# Changing a nanobody against TusC

The target is the sulfurtransferase complex subunit TusC from Simiduia.

Target sequence: MKTTLFLFRHSPSAGDYAKEGLDALLATAAFEQKVIPVFIGDGVLQLNTGMALNNLNLPNIEKQLNALPLYDVETLYVHKPSFEQLGVATHSTNIHWLSDEGLCNLLEQADQVLTF

Starting nanobody, numbered sequentially along the chain: QVQLQESGGGLVQPGGSLRLSCAASGFTLSSYDNRWYRQAPGEEREFVADIIEIVDGTNYADSVKGRFTISRDNGKNTLYLQMNSLKPEDTAVYFCVASGGRRDRSWGQGTQVTVSS

This is the structural model for those sequences.
């Protein structure tokens, strides 16, 4: 089974990276490939719906994240040091918290890694 | 022929425990993602727990975290769900799934769990 990691490292305010990454993830899953979303660095801000953001893409990001279970994606993977460093809250559910070691192991096991 | 067969359901009092089994035949469970879902009457199917092939560790829905434990015995080609501290809200038909992706999933027929006084 081939697995593609989608590594989200940009804030939803930083251009269209989050939208483009989620579009690519959903398209990849639609072609029967296994996909895993991983949020690191400023990418963890995509999960913080309590923050005031000036990016018009926020409603679309929330809708795309809510659609993930339809694509066999039940868990979001979040780099715990990145999340703690930003000091933000999330109301996203079904989160797998990754240590630095866990993130490294996951990157080593994946067949492909795409960064957004 | 790929098959998944759940067993171990039944009636239990609140606070009790059950262990569900899901035996696979015709394929190797550990080559796929393995999941438990549940569905209460009139409700949509709900994610419970999974083991993802390349992920070290296990995942749980927030509603069962700390109470349920998913595991797999590769020698017996069987997936398990240990359910502790059961609540009436856990009453549902429980299904196991082996998944190679969105369009490559095999489902069991389900086993009933009823939590009632």

All structures and outcomes here are computed rather than measured, so experiments could show different effects on binding.

## Variant 1: E53F

The binder's E53, in CDR2, rests against target M1. What does an aromatic ring do here?

Prediction: Affinity decreases, and the starting design remains the reference. F53 also rests against M1, so the ring may simply give up a flexible polar group without finding a new partner.

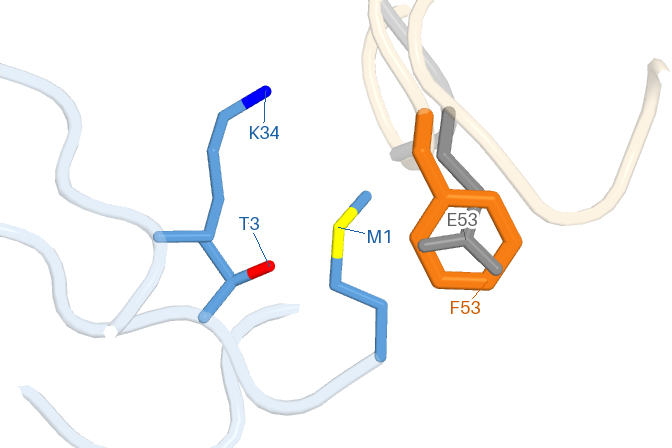
E53F near target M1, T3 and K34, with the old side chain gray, the new one orange and target residues blue. These views use one predicted model apiece and draw its polar contacts as dashes; the description keeps to bonds found in a majority of the models.

## Variant 2: V55Y

Binder V55, in CDR2, packs against Y77 on a target strand. How does the larger tyrosine compare?

Prediction: Affinity decreases sharply, and the reference stands. The variant has no reliable modelled placement on the target, possibly because the space beside Y77 is too tight for another ring.

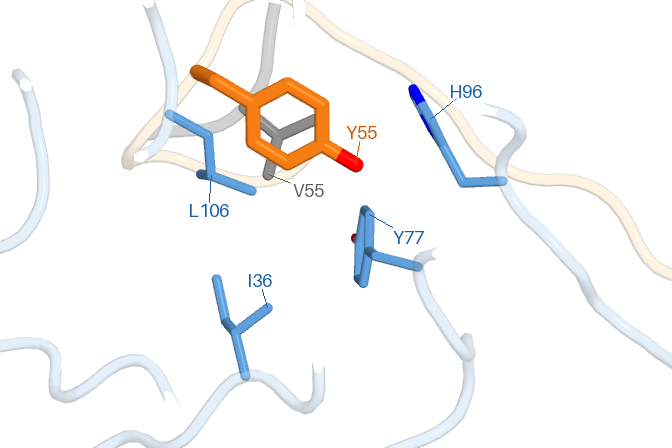
V55Y overlaid on the reference pose, with target I36, Y77, H96 and L106.

## Variant 3: T58S

In CDR2, binder T58 only grazes target H96. What follows from removing its methyl group?

Prediction: Affinity increases, making this variant the reference. S58 has no consistent target contact, while target M1 now lies against binder Y32 instead of E53. These contacts do not explain the gain.

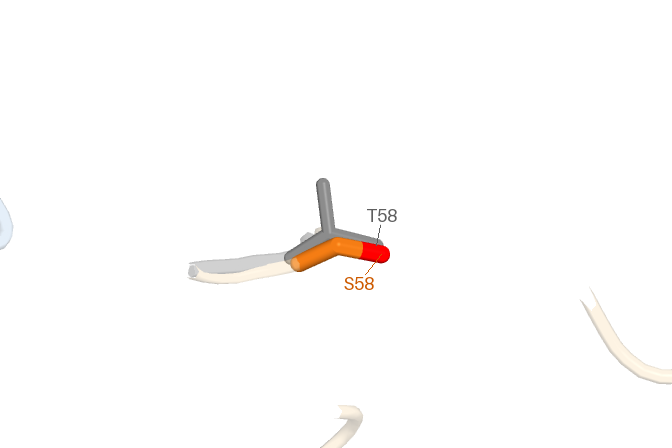
T58S, with no target residue close enough to draw.

## Variant 4: I54S

Binder I54, in CDR2, nestles among target T3, I36, L106, Q109 and A110. How does a small polar residue fare?

Prediction: There is a large decrease in affinity, so I54 stays. S54 merely brushes target T3, K34 and Q109, and binder Y32 loses M1. Isoleucine probably fills a largely hydrophobic patch that serine leaves uncovered.

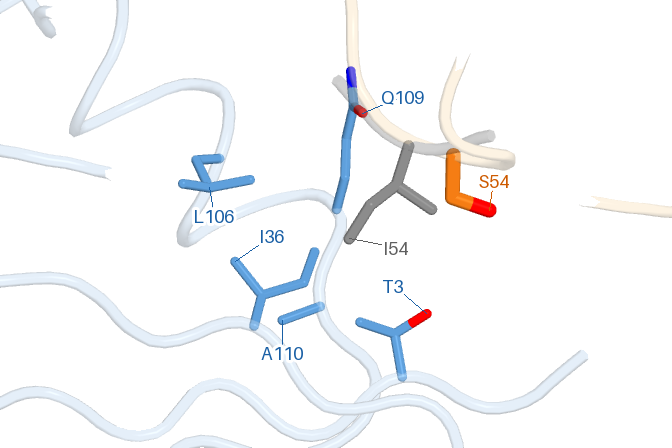
I54S among target T3, I36, L106, Q109 and A110.

## Variant 5: Y32L and I52V

Binder Y32, in CDR1, lies against target M1, and I52, in CDR2, grazes target I36 and Y77. What happens when both shrink?

Prediction: The pair decreases affinity and is dropped. L32 has no lasting contact, and V52 only skims target K34, I36 and Y77. Binder R35 loses its salt bridge to target D72, although binder D62 and R105 gain contacts. The lost bridge may matter, but neither change can be singled out.

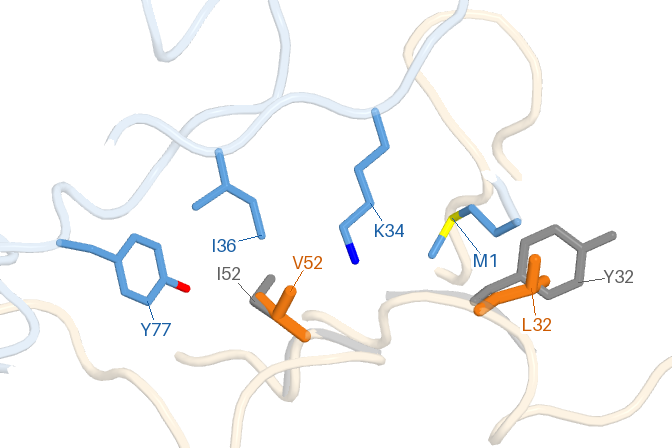
I52V and Y32L with target M1, K34, I36 and Y77.

## Variant 6: E53R and R103L

In the reference, binder E53 forms a salt bridge with target K34. Binder R103, in CDR3, packs against target E32 and forms a salt bridge with it. What comes of replacing both?

Prediction: Affinity increases, and both changes join T58S in the new reference. R53 lies along target M1 and hydrogen-bonds to its backbone, while L103 still packs against E32. Binder D56 and S99 gain hydrogen bonds to target N105 and K34, respectively. These bonds may outweigh the lost bridges, the loss of binder Y32's packing on M1 and binder R35's new closeness to the positive K34. The credit belongs to the pair.

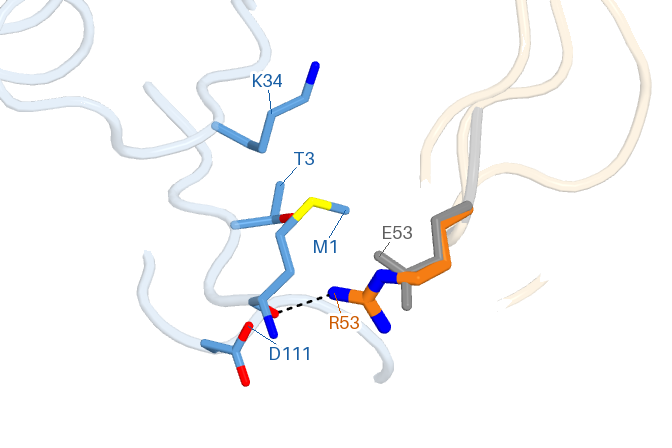
E53R with target M1, T3, K34 and D111.

## Variant 7: R53S

Binder R53 packs against target M1 and bonds to its backbone. What does a short polar side chain do instead?

Prediction: With serine, affinity decreases, so R53 is kept. S53 hydrogen-bonds to target K34, but the M1 contacts and binder S99's bond to K34 disappear. Serine is probably too short to take over arginine's role.

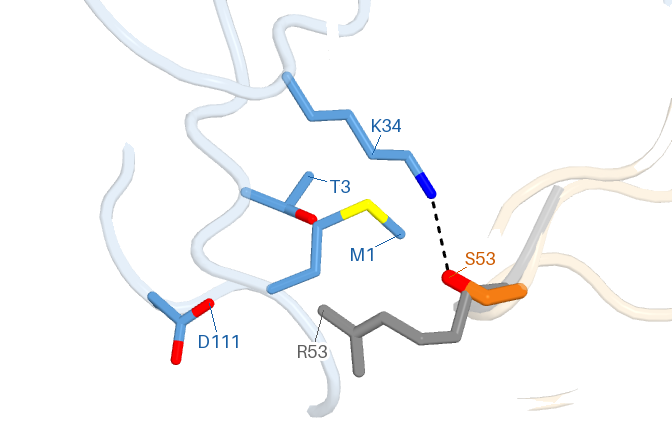
R53S with target M1, T3, K34 and D111.

## Variant 8: L103I

Binder L103 rests against target E32. Does it matter where the side chain branches?

Prediction: Affinity decreases steeply, and leucine stays. I103 still touches E32; binder S99 loses its bond to target K34, and binder D62 gains a backbone hydrogen bond to target N94. Branching nearer the backbone might reshape CDR3, though the contacts hardly account for so large an effect.

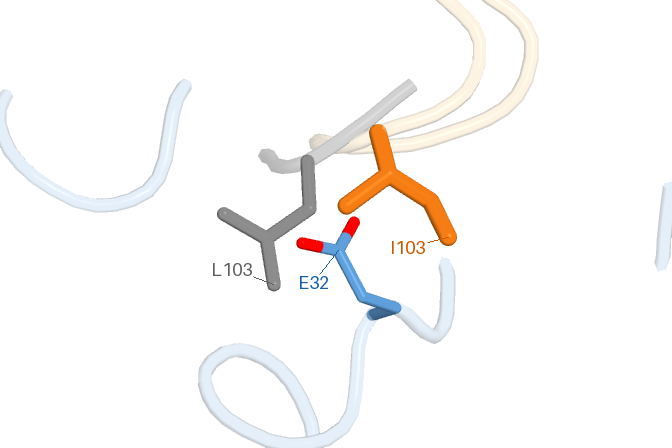
L103I beside target E32.

## Variant 9: R35L and G101S

Binder R35, in CDR1, forms a salt bridge with target D72, bonds to its backbone and packs against E74, while sitting near the positive K34. Binder G101, in CDR3, brushes target E32, K34 and D72. How do leucine and serine compare?

Prediction: A large decrease in affinity leaves the reference in place. No dependable binding arrangement emerges. Leucine cannot supply arginine's charge or side-chain hydrogen bonds, and serine may restrict the loop, but their effects are not separated here.

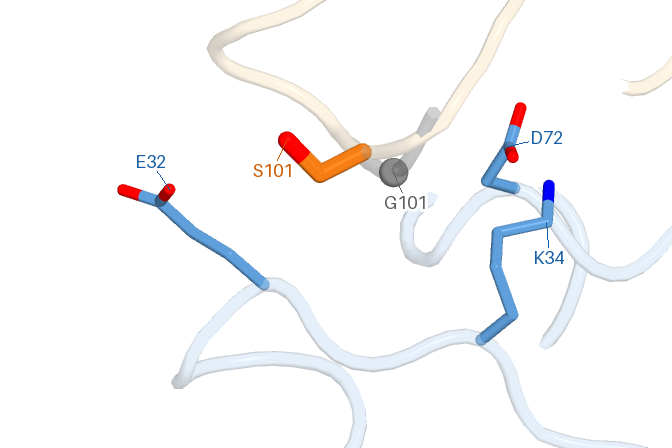
G101S overlaid on the reference pose, with target E32, K34 and D72.

## Variant 10: G100Y

In CDR3, binder G100 lightly touches target M1, E32 and K34. What is the effect of adding a ring?

Prediction: Affinity decreases greatly, so glycine is retained. The variant's position on the target is uncertain. The loop may pass too close to admit tyrosine, or may need glycine's backbone flexibility.

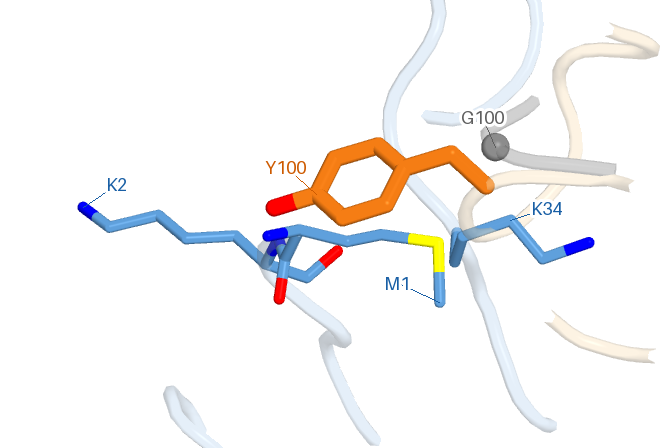
G100Y overlaid on the reference pose, with target M1, K2 and K34.

## Variant 11: I52L

Binder I52 makes only glancing contact with target I36 and Y77. How does its isomer fare?

Prediction: Leucine decreases affinity and is not carried forward. L52 packs more fully against both residues, and binder R35 adds packing against target D72. The contacts offer no explanation for the decrease, a reminder that more contact need not mean a better fit.

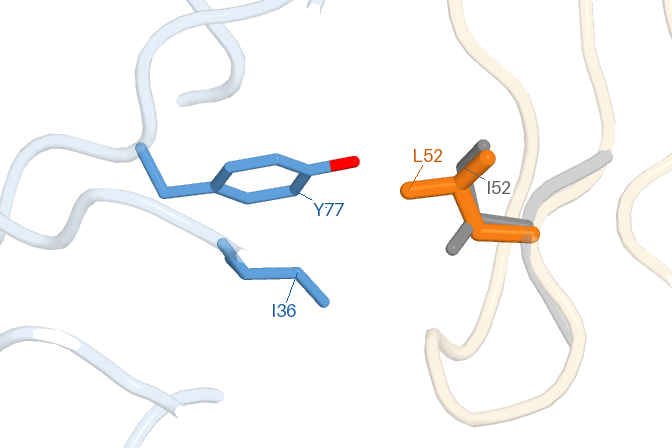
I52L beside target I36 and Y77.

## Variant 12: Y32W and V55M

Binder Y32 now just brushes target M1, and V55 packs against target Y77. What happens when both grow?

Prediction: Affinity decreases markedly, and neither change is kept. W32 still only brushes M1, while M55 reaches target Y77, H96 and L106. The hydrogen bonds from binder D56 to target N105 and binder S99 to target K34 vanish. Crowding at position 55 would agree with V55Y, but tryptophan could also contribute.

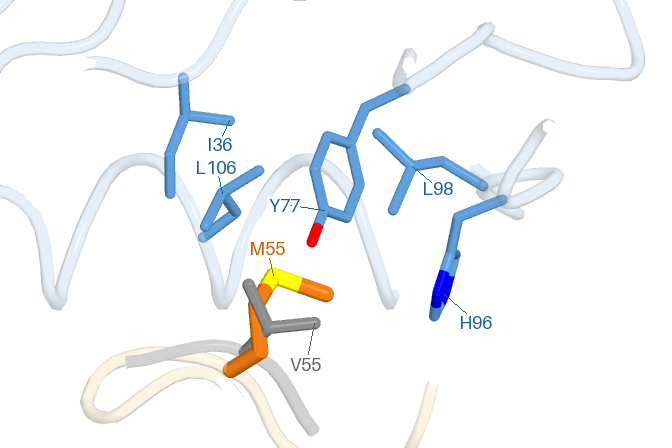
V55M with target I36, Y77, H96, L98 and L106.

## Variant 13: S31D and R102Y

Binder S31, in CDR1, grazes target M1, and R102, in CDR3, lies against target Y71. What do an acid and a ring bring?

Prediction: Affinity is about the same, and the reference holds. D31 still grazes M1, while Y102 spreads over the target's helical residues A30, L70 and Y71. Binder D56 loses its bond to target N105, which may offset the wider packing.

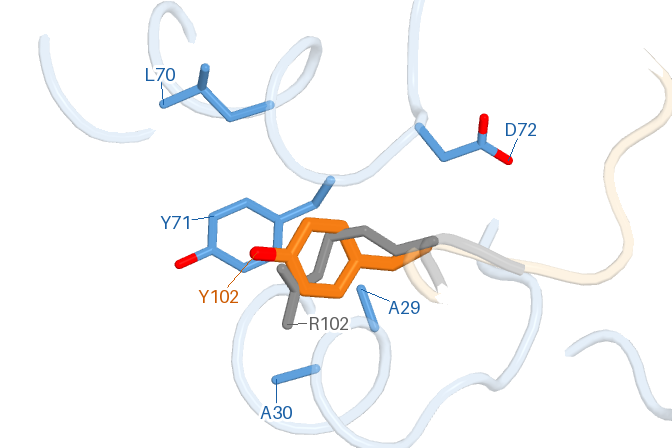
R102Y with target A29, A30, L70, Y71 and D72.

## Variant 14: R35I

Binder R35 engages target D72 and E74, close to the like-charged K34. What does a hydrophobic replacement do on its own?

Prediction: Affinity decreases sharply, so arginine remains. I35 makes no stable target contact, and binder S99 loses its bonds to target K34 and D72, although binder D56 gains a backbone hydrogen bond to target H96. As R35L also suggested, this acidic loop seems to need a long, positive partner.

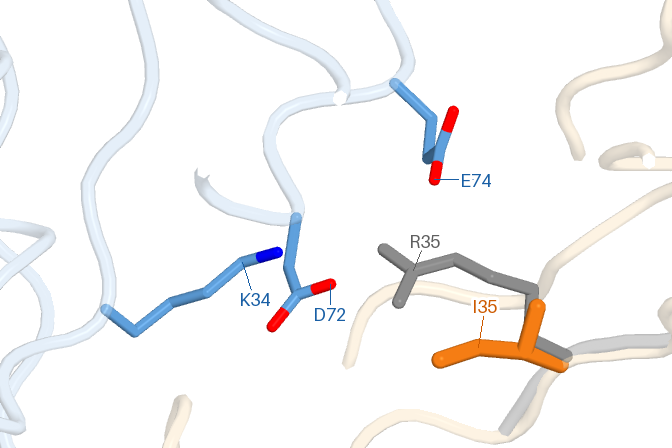
R35I with target K34, D72 and E74.

## Variant 15: R53F

Binder R53 offers target M1 both packing and a backbone hydrogen bond. How does phenylalanine compare in this setting?

Prediction: The decrease in affinity is large, and the reference is unchanged. F53 packs against M1 but cannot bond to it through the ring. Binder D56 and S99 also lose their bonds to target N105 and K34, suggesting that the ring disturbs the surrounding fit.

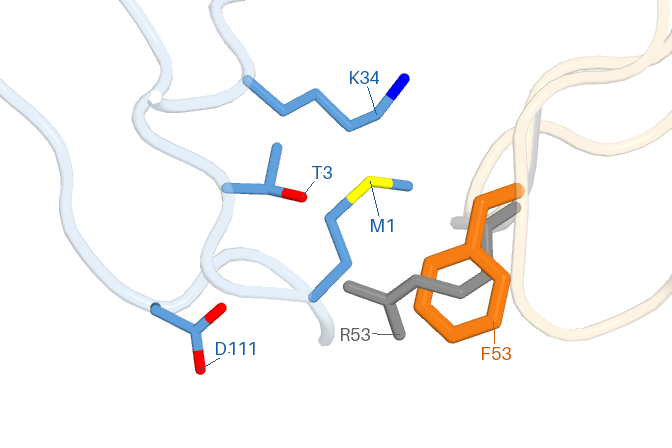
R53F with target M1, T3, K34 and D111.

## Variant 16: R53Y

Binder R53 again starts against target M1, bonded to its backbone. What about a ring bearing a hydroxyl group?

Prediction: Affinity again decreases strongly, and R53 stays. Y53 packs against M1 without the hydrogen bond, and the same D56 and S99 bonds are lost. Binder R35 no longer sits close to target K34, but any relief from repulsion seems insufficient. A rigid ring apparently cannot reproduce arginine's flexible reach.

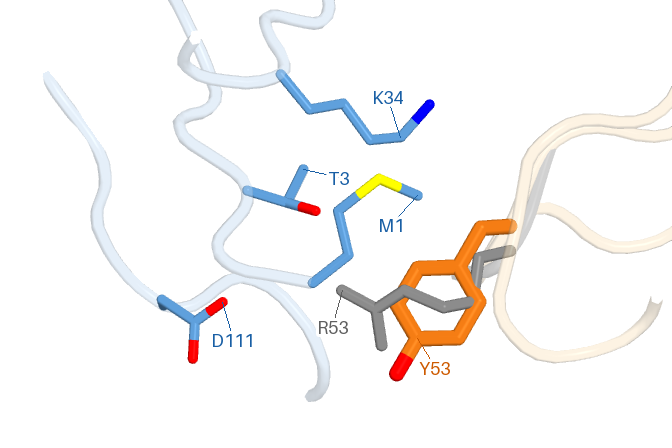
R53Y with target M1, T3, K34 and D111.

## The resulting design

The best design overall is variant 6, carrying E53R, T58S and R103L. Its predicted affinity is higher than the starting design's, and its interface is modelled with confidence.

Final sequence: QVQLQESGGGLVQPGGSLRLSCAASGFTLSSYDNRWYRQAPGEEREFVADIIRIVDGSNYADSVKGRFTISRDNGKNTLYLQMNSLKPEDTAVYFCVASGGRLDRSWGQGTQVTVSS

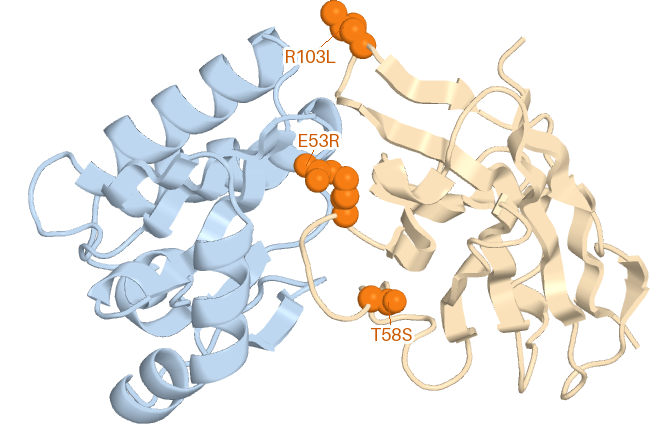
The whole final complex, with the target pale blue, the binder pale orange and side chains that differ from the start as orange spheres.

## What TusC wants from a binder

The predictions favor a hydrophobic side chain at binder position 54, where isoleucine covers target T3, I36, L106, Q109 and A110, and arginine at binder position 35 to meet target D72 and E74. At binder position 53, they favor arginine's length and hydrogen bonding toward target M1.

Around these positions, they favor keeping the binder's I52, compact V55, S58 and G100, with leucine over isoleucine at 103. Binder position 102 appears to tolerate tyrosine, at least alongside S31D.

Other modelled contacts were not tested by substitution. They include salt bridges from binder D33 and R105 to target K34 and D72, respectively, and binder Y37 and F47 against target E74. Binder N59 hydrogen-bonds to target Y77 and H96, binder D56 to target N105, and binder S99 to target K34 and D72.

The predictions argue against rings at binder positions 53, 55 and 100, serine at 53 or 54, and aliphatic replacements for R35. They also discourage adding packing at the expense of the surrounding hydrogen bonds.